A nanobody against a Runella nucleotidyltransferase domain

The surface this nanobody covers combines a helix face, a hydrophobic patch and a stretch of beta strand with acidic side chains clustered nearby. It belongs to a polymerase beta nucleotidyltransferase domain-containing protein from Runella. The structures and outcomes described here all come from prediction, and none has been measured.

Target sequence: MQSLTTIIQYLENSLFFQTYNLEKIGIFGSVAREEDANDLDLLIDGDPSDFKKWIQFKEKIEADLAIKVDIMFEKYADPIILYRAKKDLIYATRH

Starting nanobody: QVQLQESGGGLVQPGGSLRLSCAASGSTPSRAAMGWYRQAPGKQREPVAISFSKYSTGYAEPVKGRFTISRDNAQNKVYLQMNSLKPEDTAVYYCWLFGSLSSGESWGQGTQVTVSS

The two are predicted to dock like this:
Amino acid sequence: MQSLTTIIQYLENSLFFQTYNLEKIGIFGSVAREEDANDLDLLIDGDPSDFKKWIQFKEKIEADLAIKVDIMFEKYADPIILYRAKKDLIYATRH
Amino acid sequence: QVQLQESGGGLVQPGGSLRLSCAASGSTPSRAAMGWYRQAPGKQREPVAISFSKYSTGYAEPVKGRFTISRDNAQNKVYLQMNSLKPEDTAVYYCWLFGSLSSGESWGQGTQVTVSS
């Protein structure tokens, strides 16, 4: 299990922001609460119609961190689920 | 190796509904992305809907609010519920699966949907 700090450092030291044109990547759920987690839950500001792009993004992180990744697209999320995710939300940001 | 078979296409009037089914056979990864593309006559194949995760399905803008993707992992099936159909939805609809970067994409043979008065 990777720690929250390790995951943030991984994301911020990677080329994800430039490669996927992102300014920030949100972490929520159990990892953000620093609890035992089977999944890394990410919130991104992207368009899910770019299916291959986001599958590549997801699989790279899964391979590097050895953890299942679930992605929520902020503009396409259920409002109740998004509201709950935002209570825990921690961002990795572009530098 | 995964084989995909679509069903449920047909002729329907504008405003009508159809439900497409896609059955996956072979070794289907439980975490594979699955979805639907379509190709209208004289146009390029375009994405319609994809299921990645428990949080997110992605929809192409023209179908938002009208189409719903769903998935039955126990039966290895994915569905596309198409409501409020319009003539511009006329196309061959293809089931699509992306297993991993190494295994790549799998495509069905397609099912024709025709929306015409």
């Amino acid at each position: 299990m990777q720690s929250l700090t390790t995951i943030i450092q991984y994301l911020e030291n990677s080329l994800f922001f430039q490669t996927y044109n992102l300014e920030k990547i949100g972490i929520f759920g159990s990892v953000a609460r620093e609890e035992d987690a089977n999944d890394l839950d990410l919130l991104i500001d992207g368009d899910p119609s770019d299916f291959k792009k986001w599958i590549q993004f997801k699989e790279k992180i899964e391979a590097d961190l050895a953890i299942k990744v679930d992605i929520m697209f902020e503009k396409y999320a259920d409002p109740i689920i998004l509201y709950r995710a935002k209570k825990d939300l921690i961002y990795a940001t572009r530098h | 190796q995964v084989q995909l078979q679509e069903s449920g296409g047909g002729l329907v009037q504008p405003g009508g509904s159809l439900r497409l089914s896609c059955a996956a056979s072979g070794s289907t990864p439980s975490r594979a992305a699955m979805g639907w593309y379509r190709q209208a006559p004289g146009k390029q194949r375009e994405p319609v809907a994809i299921s990645f995760s428990k949080y997110s399905t992605g929809y192409a803008e023209p179908v938002k609010g009208r189409f719903t993707i769903s998935r039955d992992n126990a039966q290895n099936k994915v569905y596309l519920q198409m409501n409020s159909l319009k003539p511009e939805d006329t196309a061959v609809y293809y089931c699509w699966l992306f297993g991993s970067l190494s295994s790549g994409e799998s495509w069905g043979q397609g099912t024709q949907v025709t929306v015409s008065s």

Numbering runs sequentially along each chain, with no antibody scheme. At the start, the binder's CDR2 lies along target residues D70 to F73, near D39 and D41, while its framework and CDR3 meet the helix carrying F51 and I55. Each step mutates the incumbent, the best design so far, and is judged against it.

The first step is S53G in CDR2, and computed binding goes up sharply. The serine touched target D70 and hydrogen-bonded to the I71 backbone, whereas glycine makes no steady contact. The benefit is probably indirect: glycine may let the loop settle, as binder T57 gains a backbone hydrogen bond with target Y76. This design becomes the incumbent.

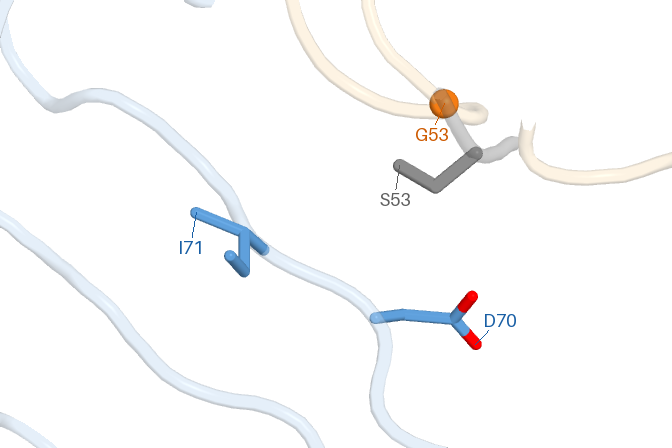
S53G near target D70 and I71, with the old side chain gray, the new one orange and target residues blue. Throughout, dashed lines are the polar contacts of just the one model drawn; the description keeps to bonds found in a majority of the models.

Y55R, also in CDR2, makes a far poorer predicted binder. The tyrosine lay against target F28, M72 and I81 and hydrogen-bonded to D41. Arginine keeps those hydrophobic neighbors and pairs with D41 and D70, but binder R31 and K54 lose their salt bridges to D70. It may simply compete with them while filling the site less well than a ring.

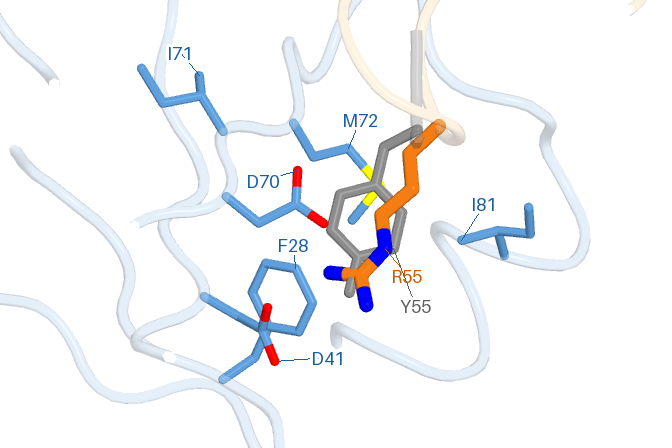
Y55R among target F28, D41, D70, M72 and I81.

With P29D in CDR1, predicted binding is essentially unchanged. Proline had no steady contact, and aspartate only grazes target K68. The pose shifts, with binder R31 trading target D70 for D39 and other neighbors. The incumbent stays.

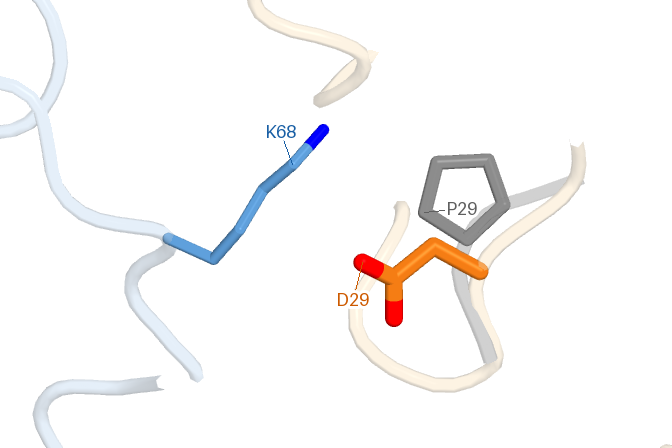
P29D near target K68, with the old binder overlaid on the new pose.

Next comes F98Y in CDR3, and the predicted effect is strongly negative. Phenylalanine touched target F51, K52 and I55, but tyrosine retains only I55. The added hydroxyl may be hard to accommodate against this largely nonpolar helix face.

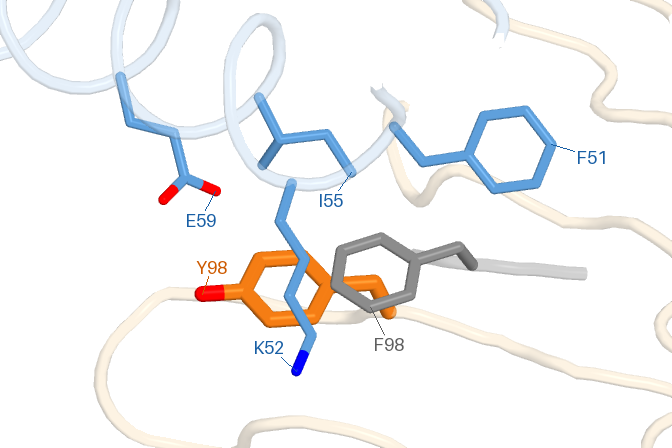
F98Y beside target F51, K52, I55 and E59.

K54R in CDR2 is expected to give a stronger binder. Lysine already formed salt bridges with target D39 and D70. In a shifted pose, arginine adds D41 and a hydrogen bond from its own backbone to D70. Its broad guanidinium group seems well suited to spanning the acidic cluster, and the mutation is carried forward.

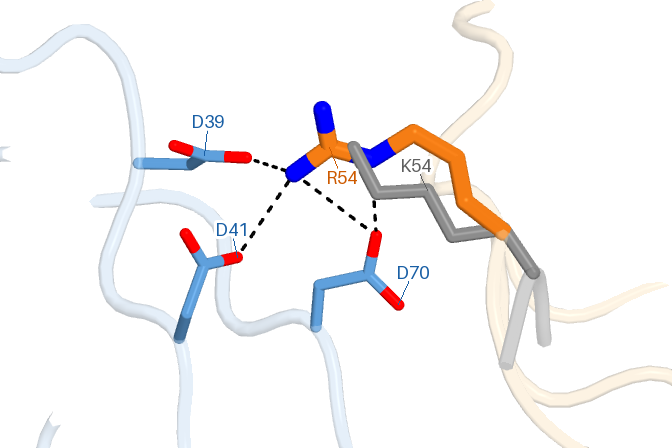
K54R with target D39, D41 and D70.

G53V, S56T and G58E together send computed binding steeply down. No reliable pose emerges, so the new contacts are unknown. Binder S56 had hydrogen-bonded to the target F73 backbone, and both glycines lay lightly against the target. Crowding CDR2 is a plausible cause, but no single mutation can be blamed.

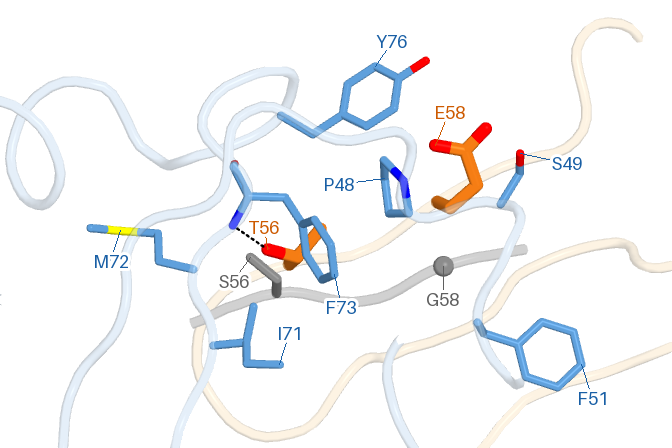
S56T and G58E near target P48, S49, F51, F73 and Y76.

The next step combines Y55M, G58E and L101I, and predicted binding is reduced. Methionine keeps much of the tyrosine's hydrophobic contact but loses target D41. Glutamate hydrogen-bonds to target S49 yet approaches the like-charged D47, while CDR3 residue 101 moves from target E62 and A66 toward I55 and E59. The pose shifts too, so the causes are entangled.

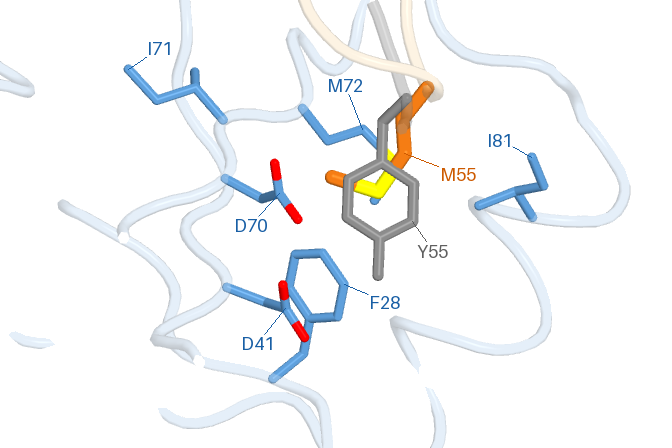
Y55M among target F28, D41, D70, M72 and I81.

L101P yields a much poorer predicted binder. Leucine rested against target E62 and A66, while proline merely brushes E59. Beyond that lost contact, proline restricts the backbone and lacks an amide hydrogen, which may distort CDR3.

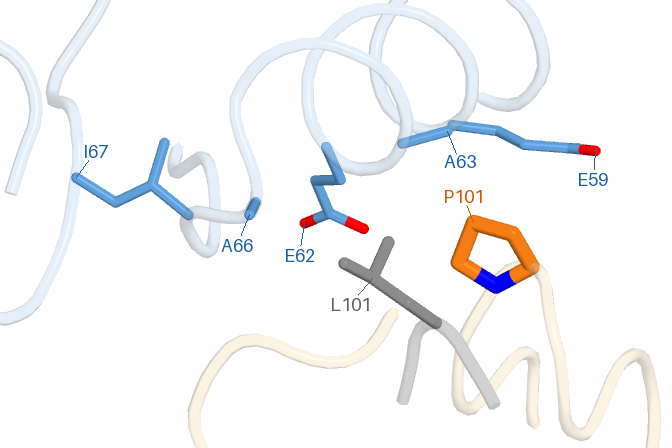
L101P near target E59, E62 and A66.

For S56F, the predicted effect is large and negative. Phenylalanine touches target P48 and F73, but the serine's hydrogen bond to the F73 backbone disappears and the pose shifts. A small polar group appears to suit this strand edge better than added bulk.

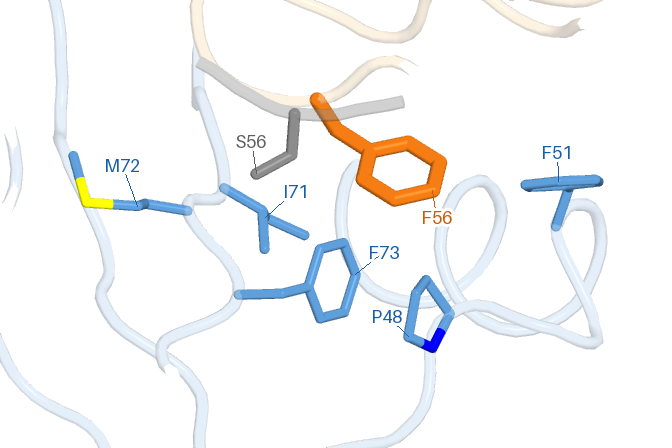
S56F beside target P48 and F73.

After Y55H, computed binding goes down. Of the tyrosine's broad set of target neighbors, histidine keeps only M72, and the binder repositions. The smaller, more polar ring probably covers the hydrophobic patch poorly.

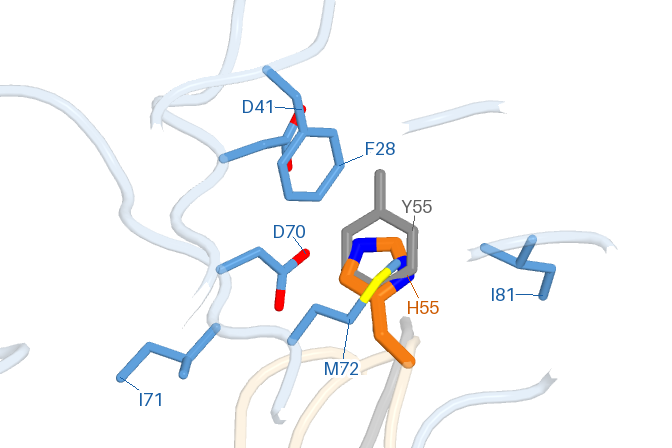
Y55H among target F28, D41, D70, M72 and I81.

R54N is expected to give a far weaker binder. Asparagine hydrogen-bonds to target D70, but the salt bridges to D39, D41 and D70 vanish and the pose moves. Along with K54R, this suggests that both positive charge and reach matter here.

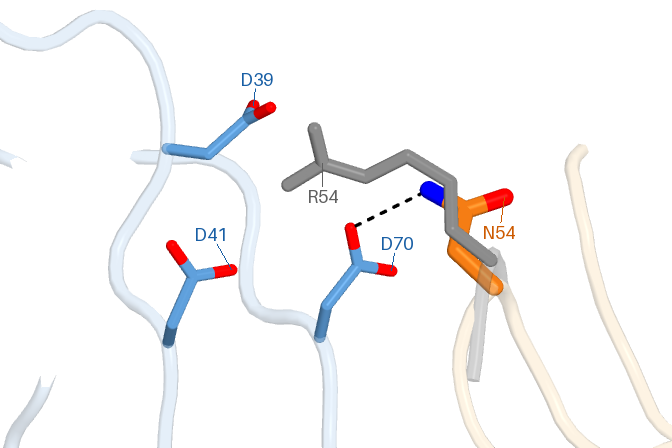
R54N with target D39, D41 and D70.

L101S leaves predicted binding about the same, and the incumbent stands. Serine gives up target E62 and A66 and just skims K68. The leucine contacts therefore look dispensable, which points to the backbone as the likelier trouble with proline.

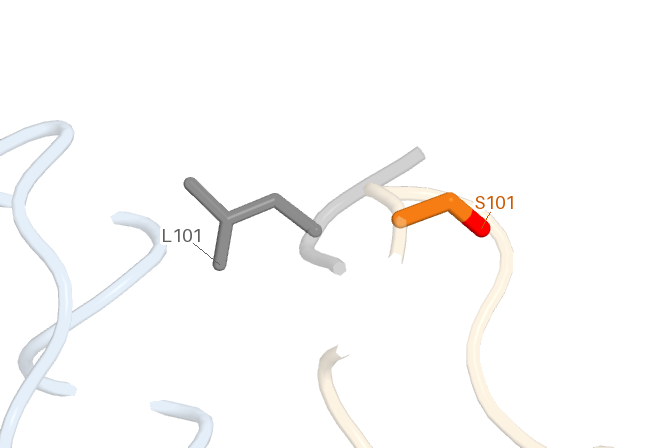
L101S, with the old binder overlaid on the new pose and no target residue close enough to draw.

With R31L, Y55F and G99N, predicted binding is greatly reduced. The mutations remove the arginine that paired with target D39, the hydroxyl that bonded to D41, and a flexible CDR3 glycine with no steady contact. The model cannot place this binder with confidence, so contacts cannot say which matters.

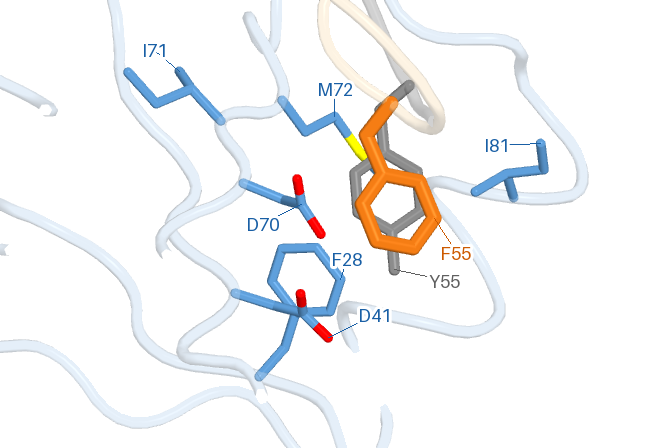
Y55F near target F28, D41, D70, M72 and I81.

G58L in CDR2 drives computed binding far down. Glycine sat lightly by target P48, S49 and F51. Leucine presses against P48 and Y76, the pose shifts, and binder Y59 loses its backbone hydrogen bond to target S49. A side chain here may hold the chains apart, consistent with both G58E designs.

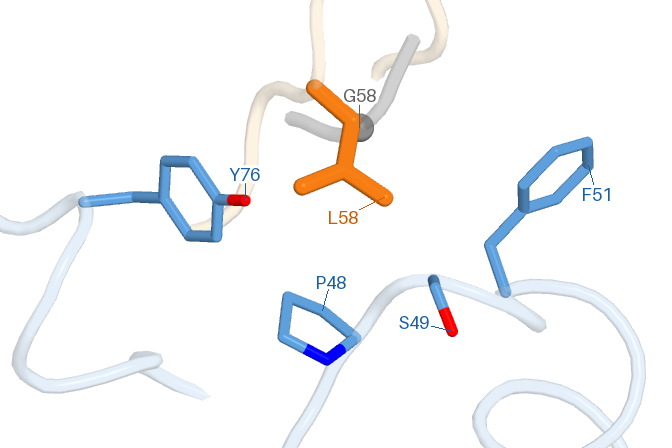
G58L beside target P48, S49, F51 and Y76.

A33K, R54L and S100G produce a much poorer predicted binder, without a trustworthy pose. Leucine cannot replace the arginine's salt bridges, and the new lysine replaces an alanine near target K58, risking repulsion. Binder S100 had only grazed target K68. The individual effects remain unresolved.

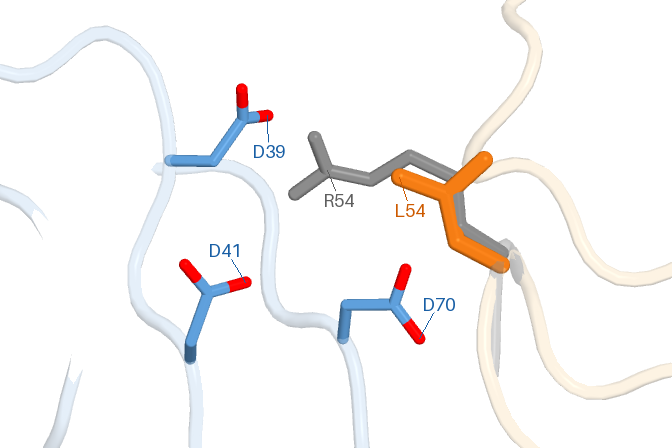
R54L near target D39, D41 and D70.

P29D, R31T and Y55F come next, and predicted binding is improved. Aspartate now forms a salt bridge with target K68. Threonine loses the arginine's salt bridge to target D39 but still touches D39 and D70 and keeps the backbone hydrogen bond to K58. Phenylalanine preserves most of the ring contacts without the D41 hydrogen bond. Less positive charge near target K68 may help, but the credit belongs to the set, which becomes the incumbent.

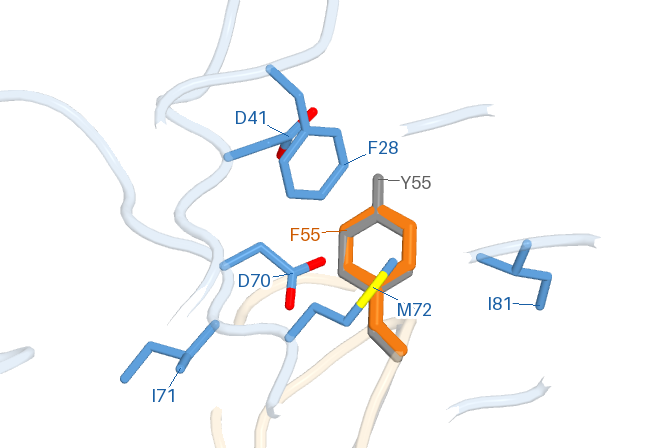
Y55F among target F28, D41, D70, M72 and I81.

For G53S, F55Y and S102T, the predicted effect is heavily negative, and no dependable pose is found. Binder S102 had only slight contact with target E62 and A63. Tyrosine 55 served in earlier incumbents, so suspicion falls more on undoing S53G, although this step does not isolate it.

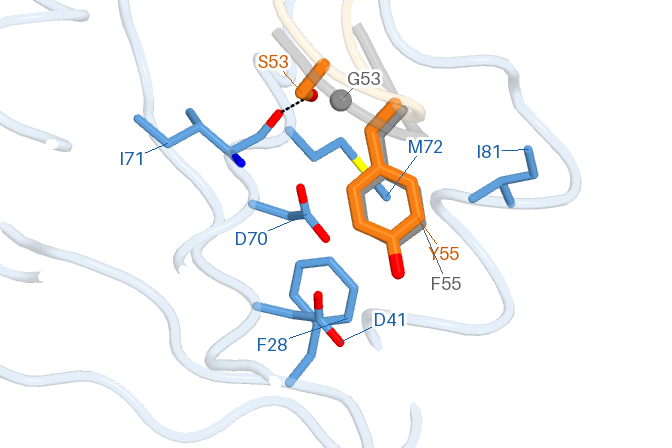
F55Y and G53S near target F28, D41, D70, I71, M72 and I81.

D29S, A33L and F55Y leave computed binding roughly level, so they are not kept. Serine loses the salt bridge to target K68, leucine makes fuller contact than alanine with I55 and K58, and tyrosine has the same neighbors as phenylalanine. Gains and losses may cancel, but neither binder D29 nor F55 looks indispensable.

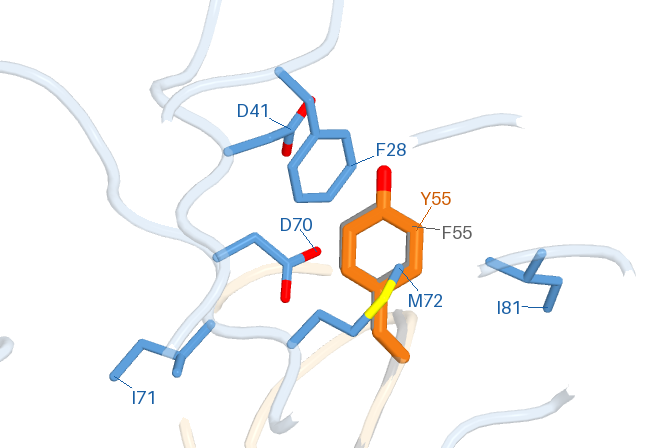
F55Y among target F28, D41, D70, M72 and I81.

The best design overall carries P29D, R31T, S53G, K54R and Y55F. It is a far better predicted binder than the start, with a confidently modelled interface.

Final nanobody: QVQLQESGGGLVQPGGSLRLSCAASGSTDSTAAMGWYRQAPGKQREPVAISFGRFSTGYAEPVKGRFTISRDNAQNKVYLQMNSLKPEDTAVYYCWLFGSLSSGESWGQGTQVTVSS

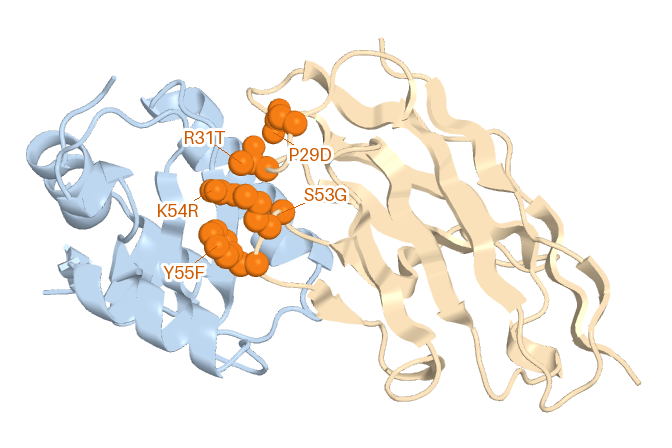
The final complex, with the target pale blue, the binder pale orange and side chains that differ from the start as orange spheres.

Against this target, the predictions favor an interface built around CDR2. They prefer arginine at binder position 54 for the acidic D39, D41 and D70, and phenylalanine or tyrosine at 55 for the patch of F28, M72 and I81. Around these, they favor glycine at 53 and 58, and serine at 56 to bond with the target F73 backbone. Binder P47, I50, F52, W96 and F98 supply nonpolar cover for the target helix at F51, W54 and I55. In CDR1, D29 and T31 are supported only in combination with other mutations, while position 101 accepts leucine or serine. The predictions discourage bulk at binder positions 56 and 58, loss of charge at 54, arginine or histidine at 55, tyrosine at 98 and proline at 101.